Designing a minibinder against a Burkholderia DUF4304 protein

The binder covers a patch of strands and neighbouring loops on a DUF4304 domain-containing protein from Burkholderia, where a tryptophan and a methionine lie among charged side chains. All structures and outcomes here are computed, and none is measured.

The target sequence: MKEAEFSTGKVFGQAAKAAGFHGTGVTRFIELTHLWLVINHQKSSYSKLFYVNVGIFYKELLTEGFRESEIKMEFKKGASAWPHVDFRMEGCPSVRGDFQAEVDKCVAERDVQGLEEVLSRAFSRLMEFVEKSGDRKSIRRLVNEKKLAAMVLKEV

The starting binder, 63 residues long: PTEEEEALWMAAFYAFEAQMEARKARGEPATEEEKREKEELYQRAYSLGIPLTREEAERLRNA

Here is the predicted structure of the unmutated complex.
Amino acid sequence: MKEAEFSTGKVFGQAAKAAGFHGTGVTRFIELTHLWLVINHQKSSYSKLFYVNVGIFYKELLTEGFRESEIKMEFKKGASAWPHVDFRMEGCPSVRGDFQAEVDKCVAERDVQGLEEVLSRAFSRLMEFVEKSGDRKSIRRLVNEKKLAAMVLKEV
Amino acid sequence: PTEEEEALWMAAFYAFEAQMEARKARGEPATEEEKREKEELYQRAYSLGIPLTREEAERLRNA
């Protein structure tokens, strides 16, 4: 009986790779013109569920010496650095508010293909959001208007 | 957020941070209630759009 082969992290990585993200762990990233977009698989510490964290690093705000390896380390399990904009996938305006419920259902049912489809759709909508509204001014406006539930560093 | 909303959230964060620093000094792990309190603190910060310095953000994660 091979019931232990369902891995939410593996499905996350497959969906992220298909959506154009790079990296090989729980943290994936893609470079855009003015920013780095980062997504992260975070297992709940007290359930079998997981969250998808999203981070934006603005190139114009990056400190001296910043590298791609620091993005990977910064969102790695147990590693720390804080993106300029931090939100959860379900907080993204272009992603439907039932995202987390859909993920939770797929996990409970061990539905590998369903989970991959939910994640792929969410990543596509995230990319659309970031391309349209990911700049600093737009993010500040959306947060002020309560349309994006995010923590934003003061320098943004 | 308004200045008042930000101040209230920051006060709650500092109180939680002090509580967790005391627990760490005694070598005690976070309780399940404290883990929920941290998650609630995060959720309020997301909802309010709390602006943080990088140092404050790192302290929140590590609290």

Mutations are always in the binder. Each variant is made from, and compared with, the best design so far, called the template.

What's the verdict on tryptophan in place of Leu52, a loop residue whose backbone hydrogen-bonds to target Val152 and Lys154? Unfavorable: predicted binding is weaker. No reliable binding position emerges, perhaps because the bulky ring disrupts the backbone pairing.

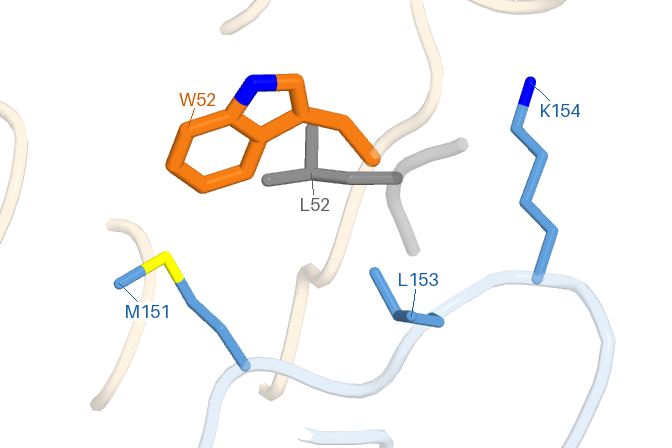
Tryptophan (orange) in place of Leu52 (gray), with target Met151, Leu153 and Lys154 (blue). Each close-up shows one of several predicted models, with close polar atoms joined by dashes; the description keeps to bonds found in a majority of the models.

Loop residue Ile50 grazes target Ala150, Met151 and Val152, while Glu56 in helix 3 brushes target Lys154. With threonine in place of Ile50 and methionine in place of Glu56, is binding tightened or loosened? Greatly loosened, by the look of the prediction. The binder's placement becomes uncertain, and neither mutation can be blamed alone.

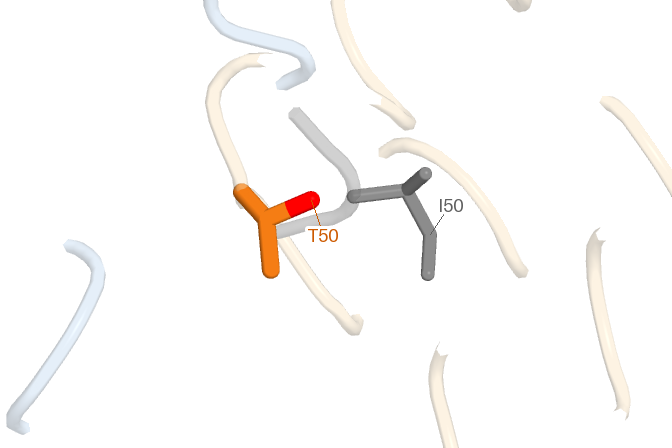
Threonine in place of Ile50, with no target residue near enough to draw.

Glu6 in helix 1 just reaches target Lys154, against which loop residue Thr53 rests. Would leucine in place of Glu6 and glutamate in place of Thr53 mature affinity? No, predicted affinity erodes. There is no dependable complex to show why.

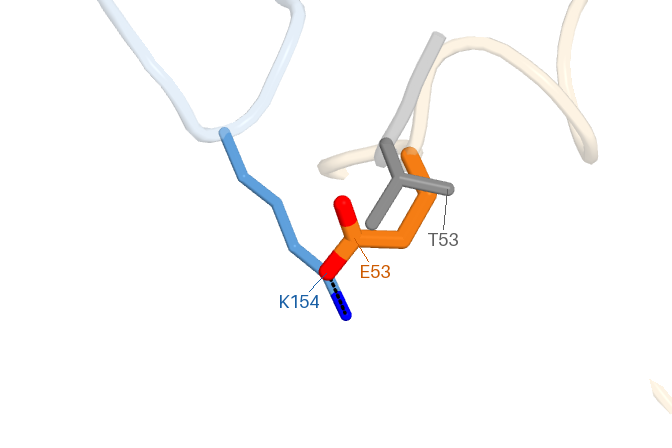
Glutamate in place of Thr53, beside target Lys154.

What is the expected outcome of glycine in place of Ala57, which sits in helix 3 against target Trp82? Probably much improved binding, and this variant becomes the template. Glycine only skims Trp82. Although it usually destabilizes helices, losing the methyl group may give the target's ring room.

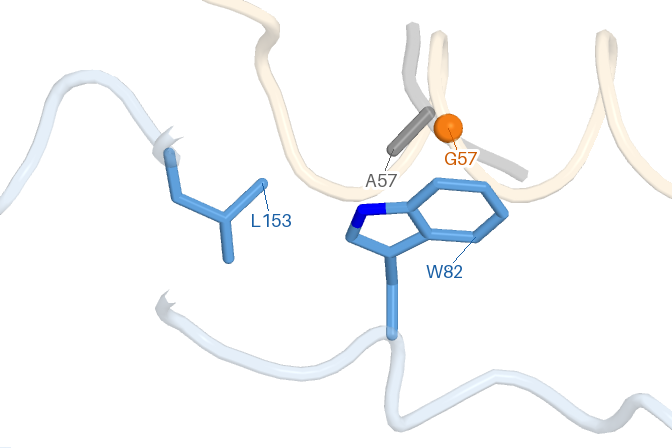
Glycine in place of Ala57, near target Trp82 and Leu153.

In this template, Leu52 pairs its backbone with target Lys154. Is binding better with tryptophan in place of Leu52 now? No, it is predicted to be far worse. Again the binder finds no convincing fit, suggesting that the ring is too large here.

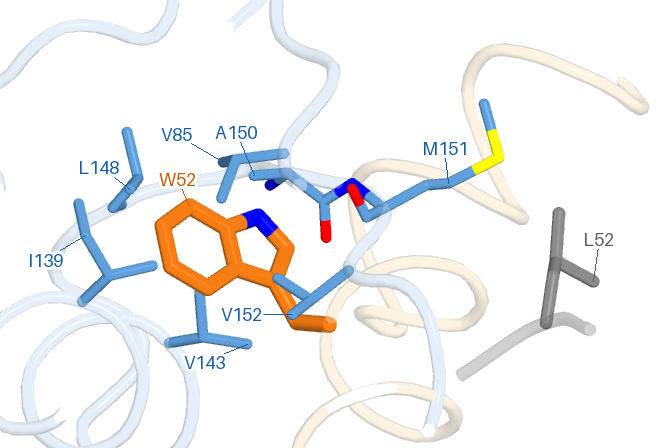
Tryptophan in place of Leu52, with target residues including Val85, Ile139 and Val143.

What's the verdict on leucine in place of Arg61, which lies against target Trp82 from helix 3? Unfavorable: much weaker predicted binding. The binder docks differently, with Leu61 meeting target Ser94, Glu128 and Lys132 and making a backbone hydrogen bond to the last. Arginine along the aromatic ring may help hold the original arrangement.

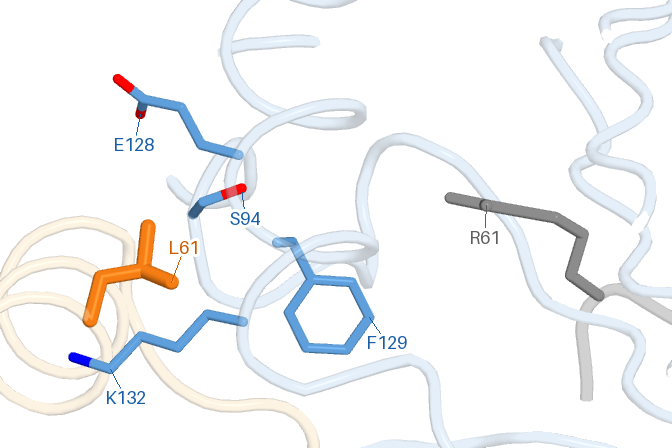
Leucine in place of Arg61, with target Ser94, Glu128, Phe129 and Lys132.

Does glutamate in place of Leu52, the backbone partner of target Lys154, tighten or loosen binding? It loosens modelled binding sharply, leaving no trustworthy complex. This loop position seems to tolerate charge as poorly as bulk.

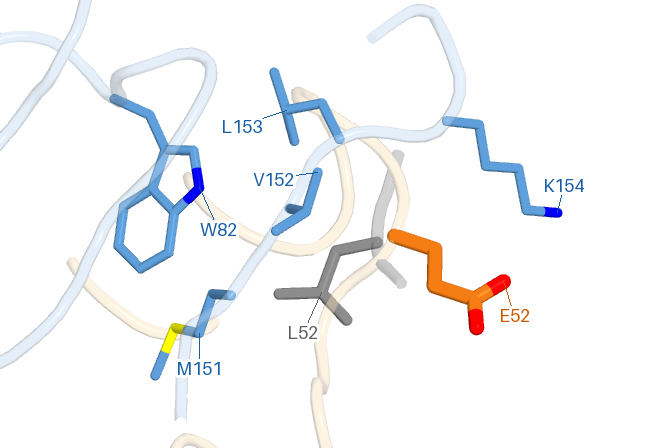
Glutamate in place of Leu52, near target Trp82 and Met151 through Lys154.

Would tyrosine in place of Glu56, which lightly touches target Lys154, mature affinity? No, predicted affinity falls steeply, and the docking is unresolved. Glutamate may offer the lysine a useful charge attraction despite little direct contact.

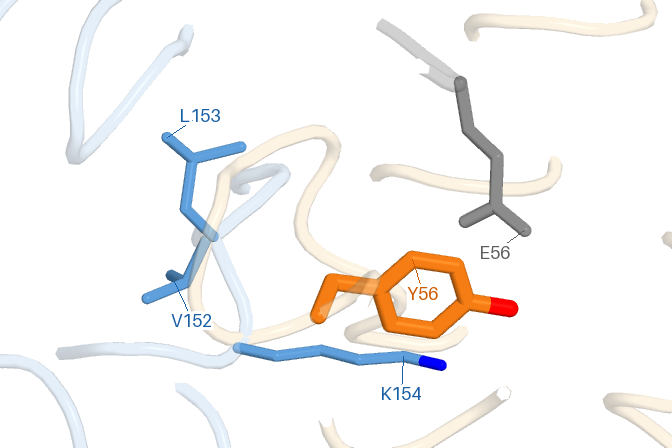
Tyrosine in place of Glu56, near target Val152, Leu153 and Lys154.

In helix 2, Glu32 grazes target Ser45 and Tyr46. The binder's own Tyr46 covers target Asp86, Phe87, Arg88 and Ala149 through Met151, pairing backbones with Ala150. What is expected of leucine in place of Glu32 and arginine in place of Tyr46? Probably diminished binding. Binder Leu32 and Arg36 gain packing and backbone hydrogen bonds with target Tyr46. Arg46 forms a salt bridge with target Asp86 but approaches the positive Arg88, so repulsion may offset the gains, though the two mutations are not separated here.

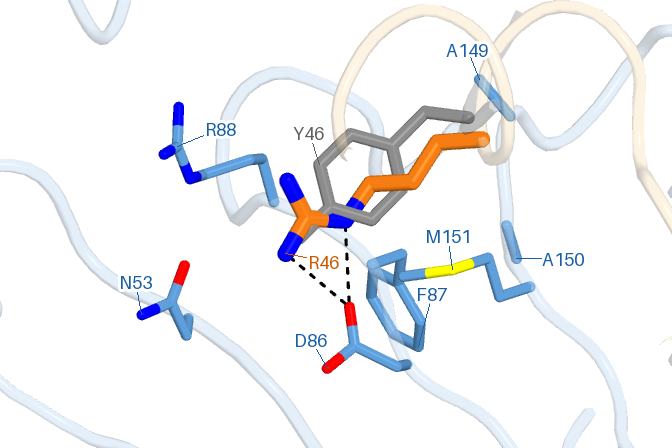
Arginine in place of binder Tyr46, among target Asp86, Phe87, Arg88 and Met151.

Is binding better with phenylalanine in place of Ile50, which skims target Ala150 through Val152? No, it is computed to be far worse. Yet Phe50 pairs backbones with target Val152, and Leu52 gains contact with target Trp82 and Met151. These contacts do not explain the loss.

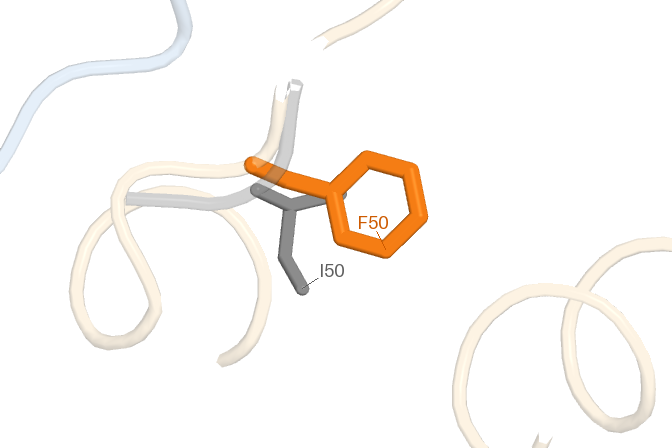
Phenylalanine in place of Ile50, with no target residue within drawing range.

Glu32 brushes target Ser45 and Tyr46, and loop residue Pro51 just reaches target Val152 and Lys154. What's the verdict on leucine in place of Glu32 and threonine in place of Pro51? Favorable: stronger predicted binding, so both join Gly57 in the template. Leu32 rests on target Tyr46, while Thr51 hydrogen-bonds to target Arg140 and leans on Lys154. Binder Ile50 gains a backbone bond to target Val152. Nonpolar packing, a new hydroxyl and a freer loop could all contribute, so neither mutation takes sole credit.

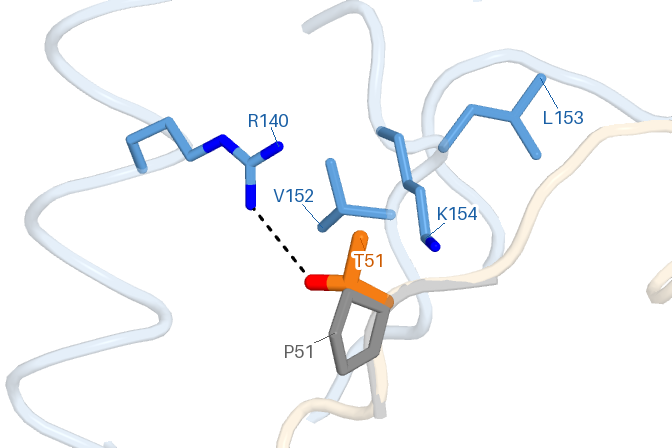
Threonine in place of Pro51, with target Arg140 and Val152 through Lys154.

Binder Tyr46 spans the target patch around Arg88 and Met151, while Arg61 touches target Trp82 and hydrogen-bonds to the backbone of Ser80. Do arginine in place of Tyr46 and lysine in place of Arg61 tighten or loosen binding? They loosen it greatly in the prediction. Lys61 keeps both contacts, and Arg46 again pairs with target Asp86 close to Arg88. Binder Glu39 and Leu60 lose their packing against target Tyr51 and Met151, respectively. Either mutation could contribute.

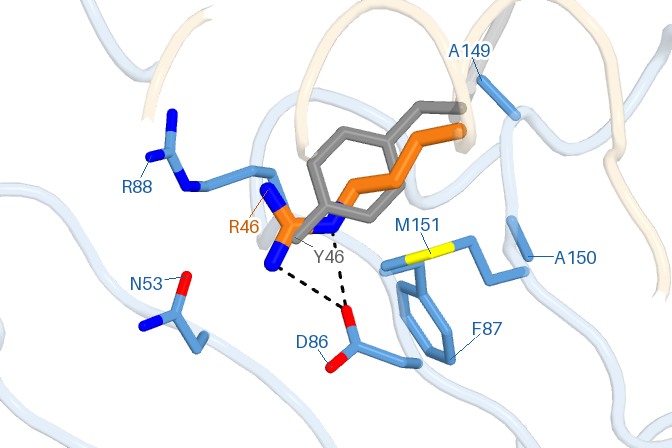
Arginine in place of binder Tyr46, beside target Asp86, Arg88 and Ala150.

Lys35 in helix 2 rests against target Ser45, and binder Tyr46 against the Arg88 patch. Would arginine in place of both Lys35 and Tyr46 mature affinity? No, modelled affinity erodes badly. Arg35 hardly reaches Ser45, binder Leu32 leaves target Tyr46, and Arg46 meets the same mixed charges, a plausible source of strain.

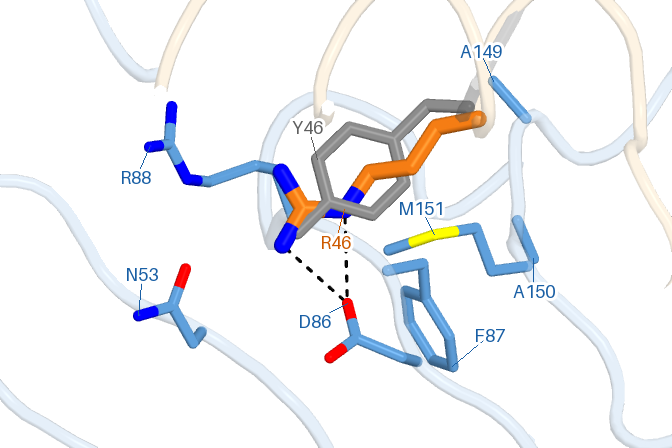
Arginine in place of binder Tyr46, near target Asn53, Asp86 and Arg88.

What is the expected outcome of valine in place of Gly57, which only skims target Trp82? Probably much diminished binding. Valine presses on target Trp82 and Leu153, but binder Tyr42 loses Trp82 and Leu60 loses target Met151. As with alanine, a side chain here seems to get in the way.

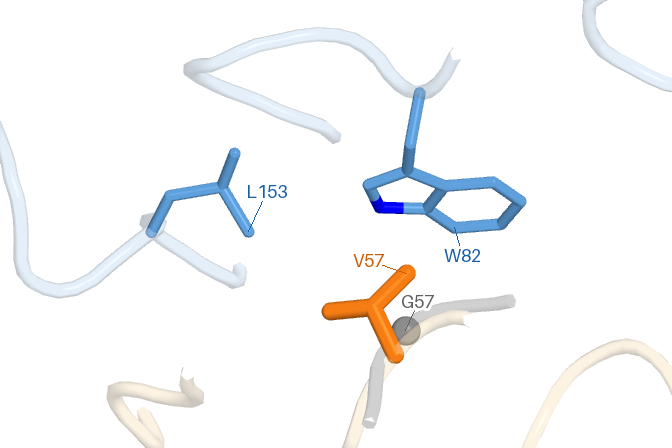
Valine in place of Gly57, beside target Trp82 and Leu153.

Is binding better with only arginine in place of Tyr46, the ring covering target Asp86 through Arg88 and Ala149 through Met151? No, it is predicted to be far worse. The Asp86 salt bridge forms, and Glu39 gains a hydrogen bond to target Gln42, but Glu39 and Leu60 again lose packing. This mutation is harmful by itself, probably because it removes an aromatic surface and puts positive charge beside target Arg88.

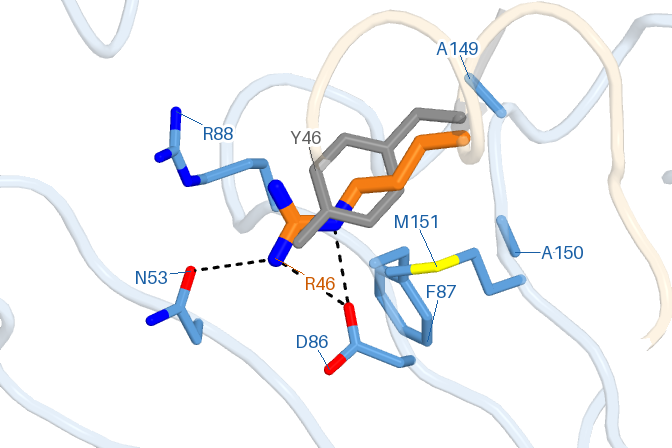
Arginine in place of binder Tyr46, with target Asp86 through Arg88 and Ala149 through Met151.

What's the verdict on just arginine in place of Lys35, which lies against target Ser45? Indifferent: no real change in predicted binding, and the template keeps lysine. Arginine preserves the charge and contact, adding a hydrogen bond to the Ser45 backbone that apparently brings little.

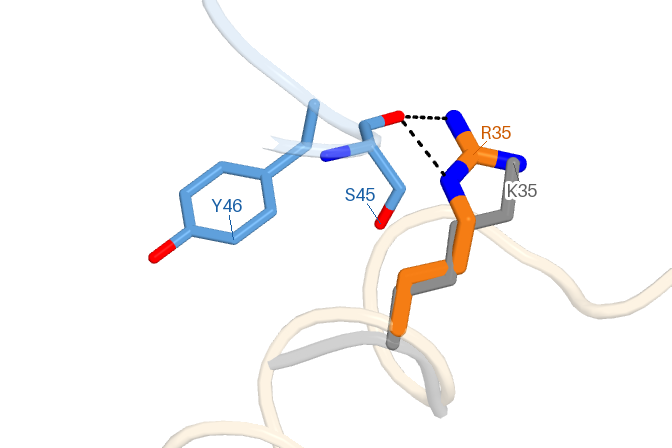
Arginine in place of Lys35, near target Ser45 and Tyr46.

With tyrosine in place of Thr53, the loop residue resting on target Lys154, is binding tightened or loosened? Much loosened, going by the prediction. No clear docking emerges, and since the earlier variant carrying glutamate here also suffered, the loop may prefer a small, neutral side chain.

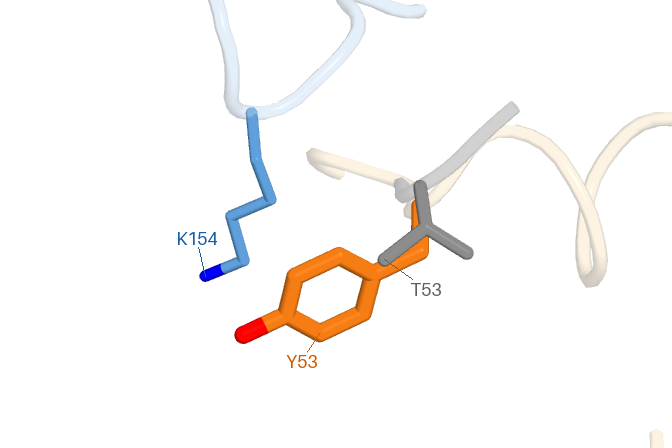
Tyrosine in place of Thr53, beside target Lys154.

In helix 2, Tyr42 contacts target Trp82 and Met151, while binder Tyr46 covers the Arg88 patch. Would isoleucine in place of Tyr42 and arginine in place of Tyr46 mature affinity? No, predicted affinity drops heavily. Ile42 merely brushes Met151. Arg46 bonds to target Asn53 and Asp86, but Glu39 loses its salt bridge with target Arg88. Because Arg46 is costly alone, isoleucine's share is unclear.

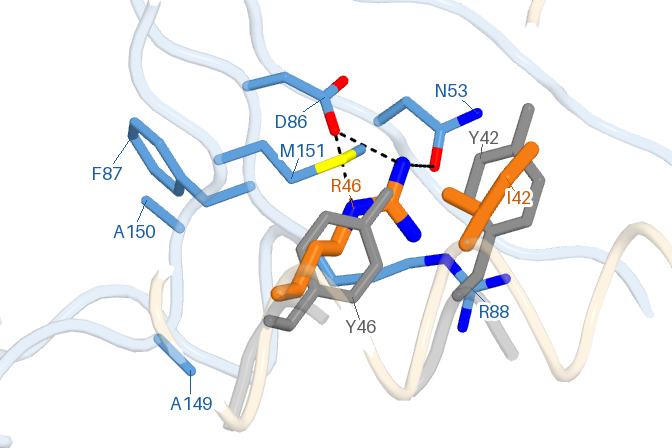
Arginine and isoleucine in place of binder Tyr46 and Tyr42, with target Asn53, Asp86, Arg88 and Met151.

Gln43 in helix 2 grazes target Arg88 and Glu90, and Leu60 in helix 3 sits on target Met151. What is expected of arginine in place of Gln43 and tryptophan in place of Leu60? Probably much diminished binding. Arg43 finds no lasting partner, Trp60 contacts target Trp82 instead of Met151, and binder Arg54 loses its packing against target Leu153. Charge repulsion, crowding or both may be responsible.

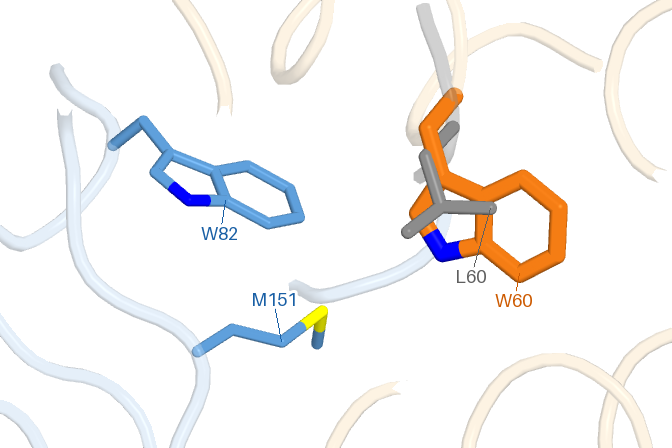
Tryptophan in place of Leu60, near target Trp82 and Met151.

The best design carries leucine in place of Glu32, threonine in place of Pro51 and glycine in place of Ala57. Its interface is confidently modelled, and it is predicted to bind far better than the start.

Its sequence: PTEEEEALWMAAFYAFEAQMEARKARGEPATLEEKREKEELYQRAYSLGITLTREEGERLRNA

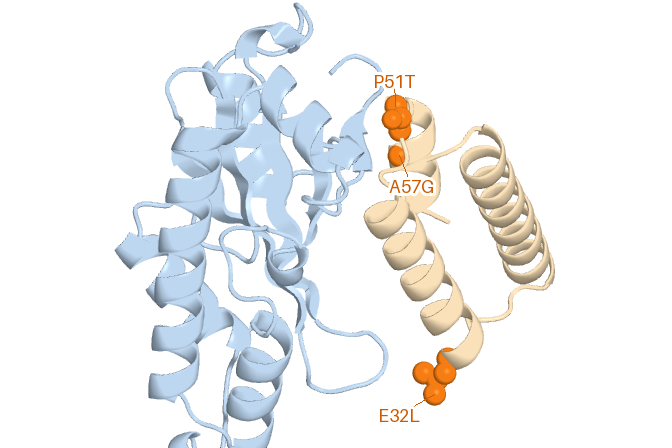
The final complex, with the target pale blue, the binder pale orange and the changed side chains as orange spheres.

What does this target want from a binder? The predictions favor a loop whose backbone pairs with target Val152 and Lys154, with medium-sized aliphatic residues at binder positions 50 and 52, threonine at 53 and glutamate nearby at 56. They favor leucine at 32 and threonine at 51 as a pair, reaching target Tyr46 and Arg140. Around target Trp82 and Met151, the favored design has tyrosines at 42 and 46, leucine at 60, arginine at 61 and glycine at 57 to leave room. Binder Glu39 and Arg54 supply salt bridges to target Arg88 and Glu155, though neither is tested by mutation.

The predictions disfavor aromatic rings at binder positions 50, 52, 53 and 56, negative charge at 52, arginine at 46, leucine at 61 and added bulk at 57, even where a mutation creates new contacts.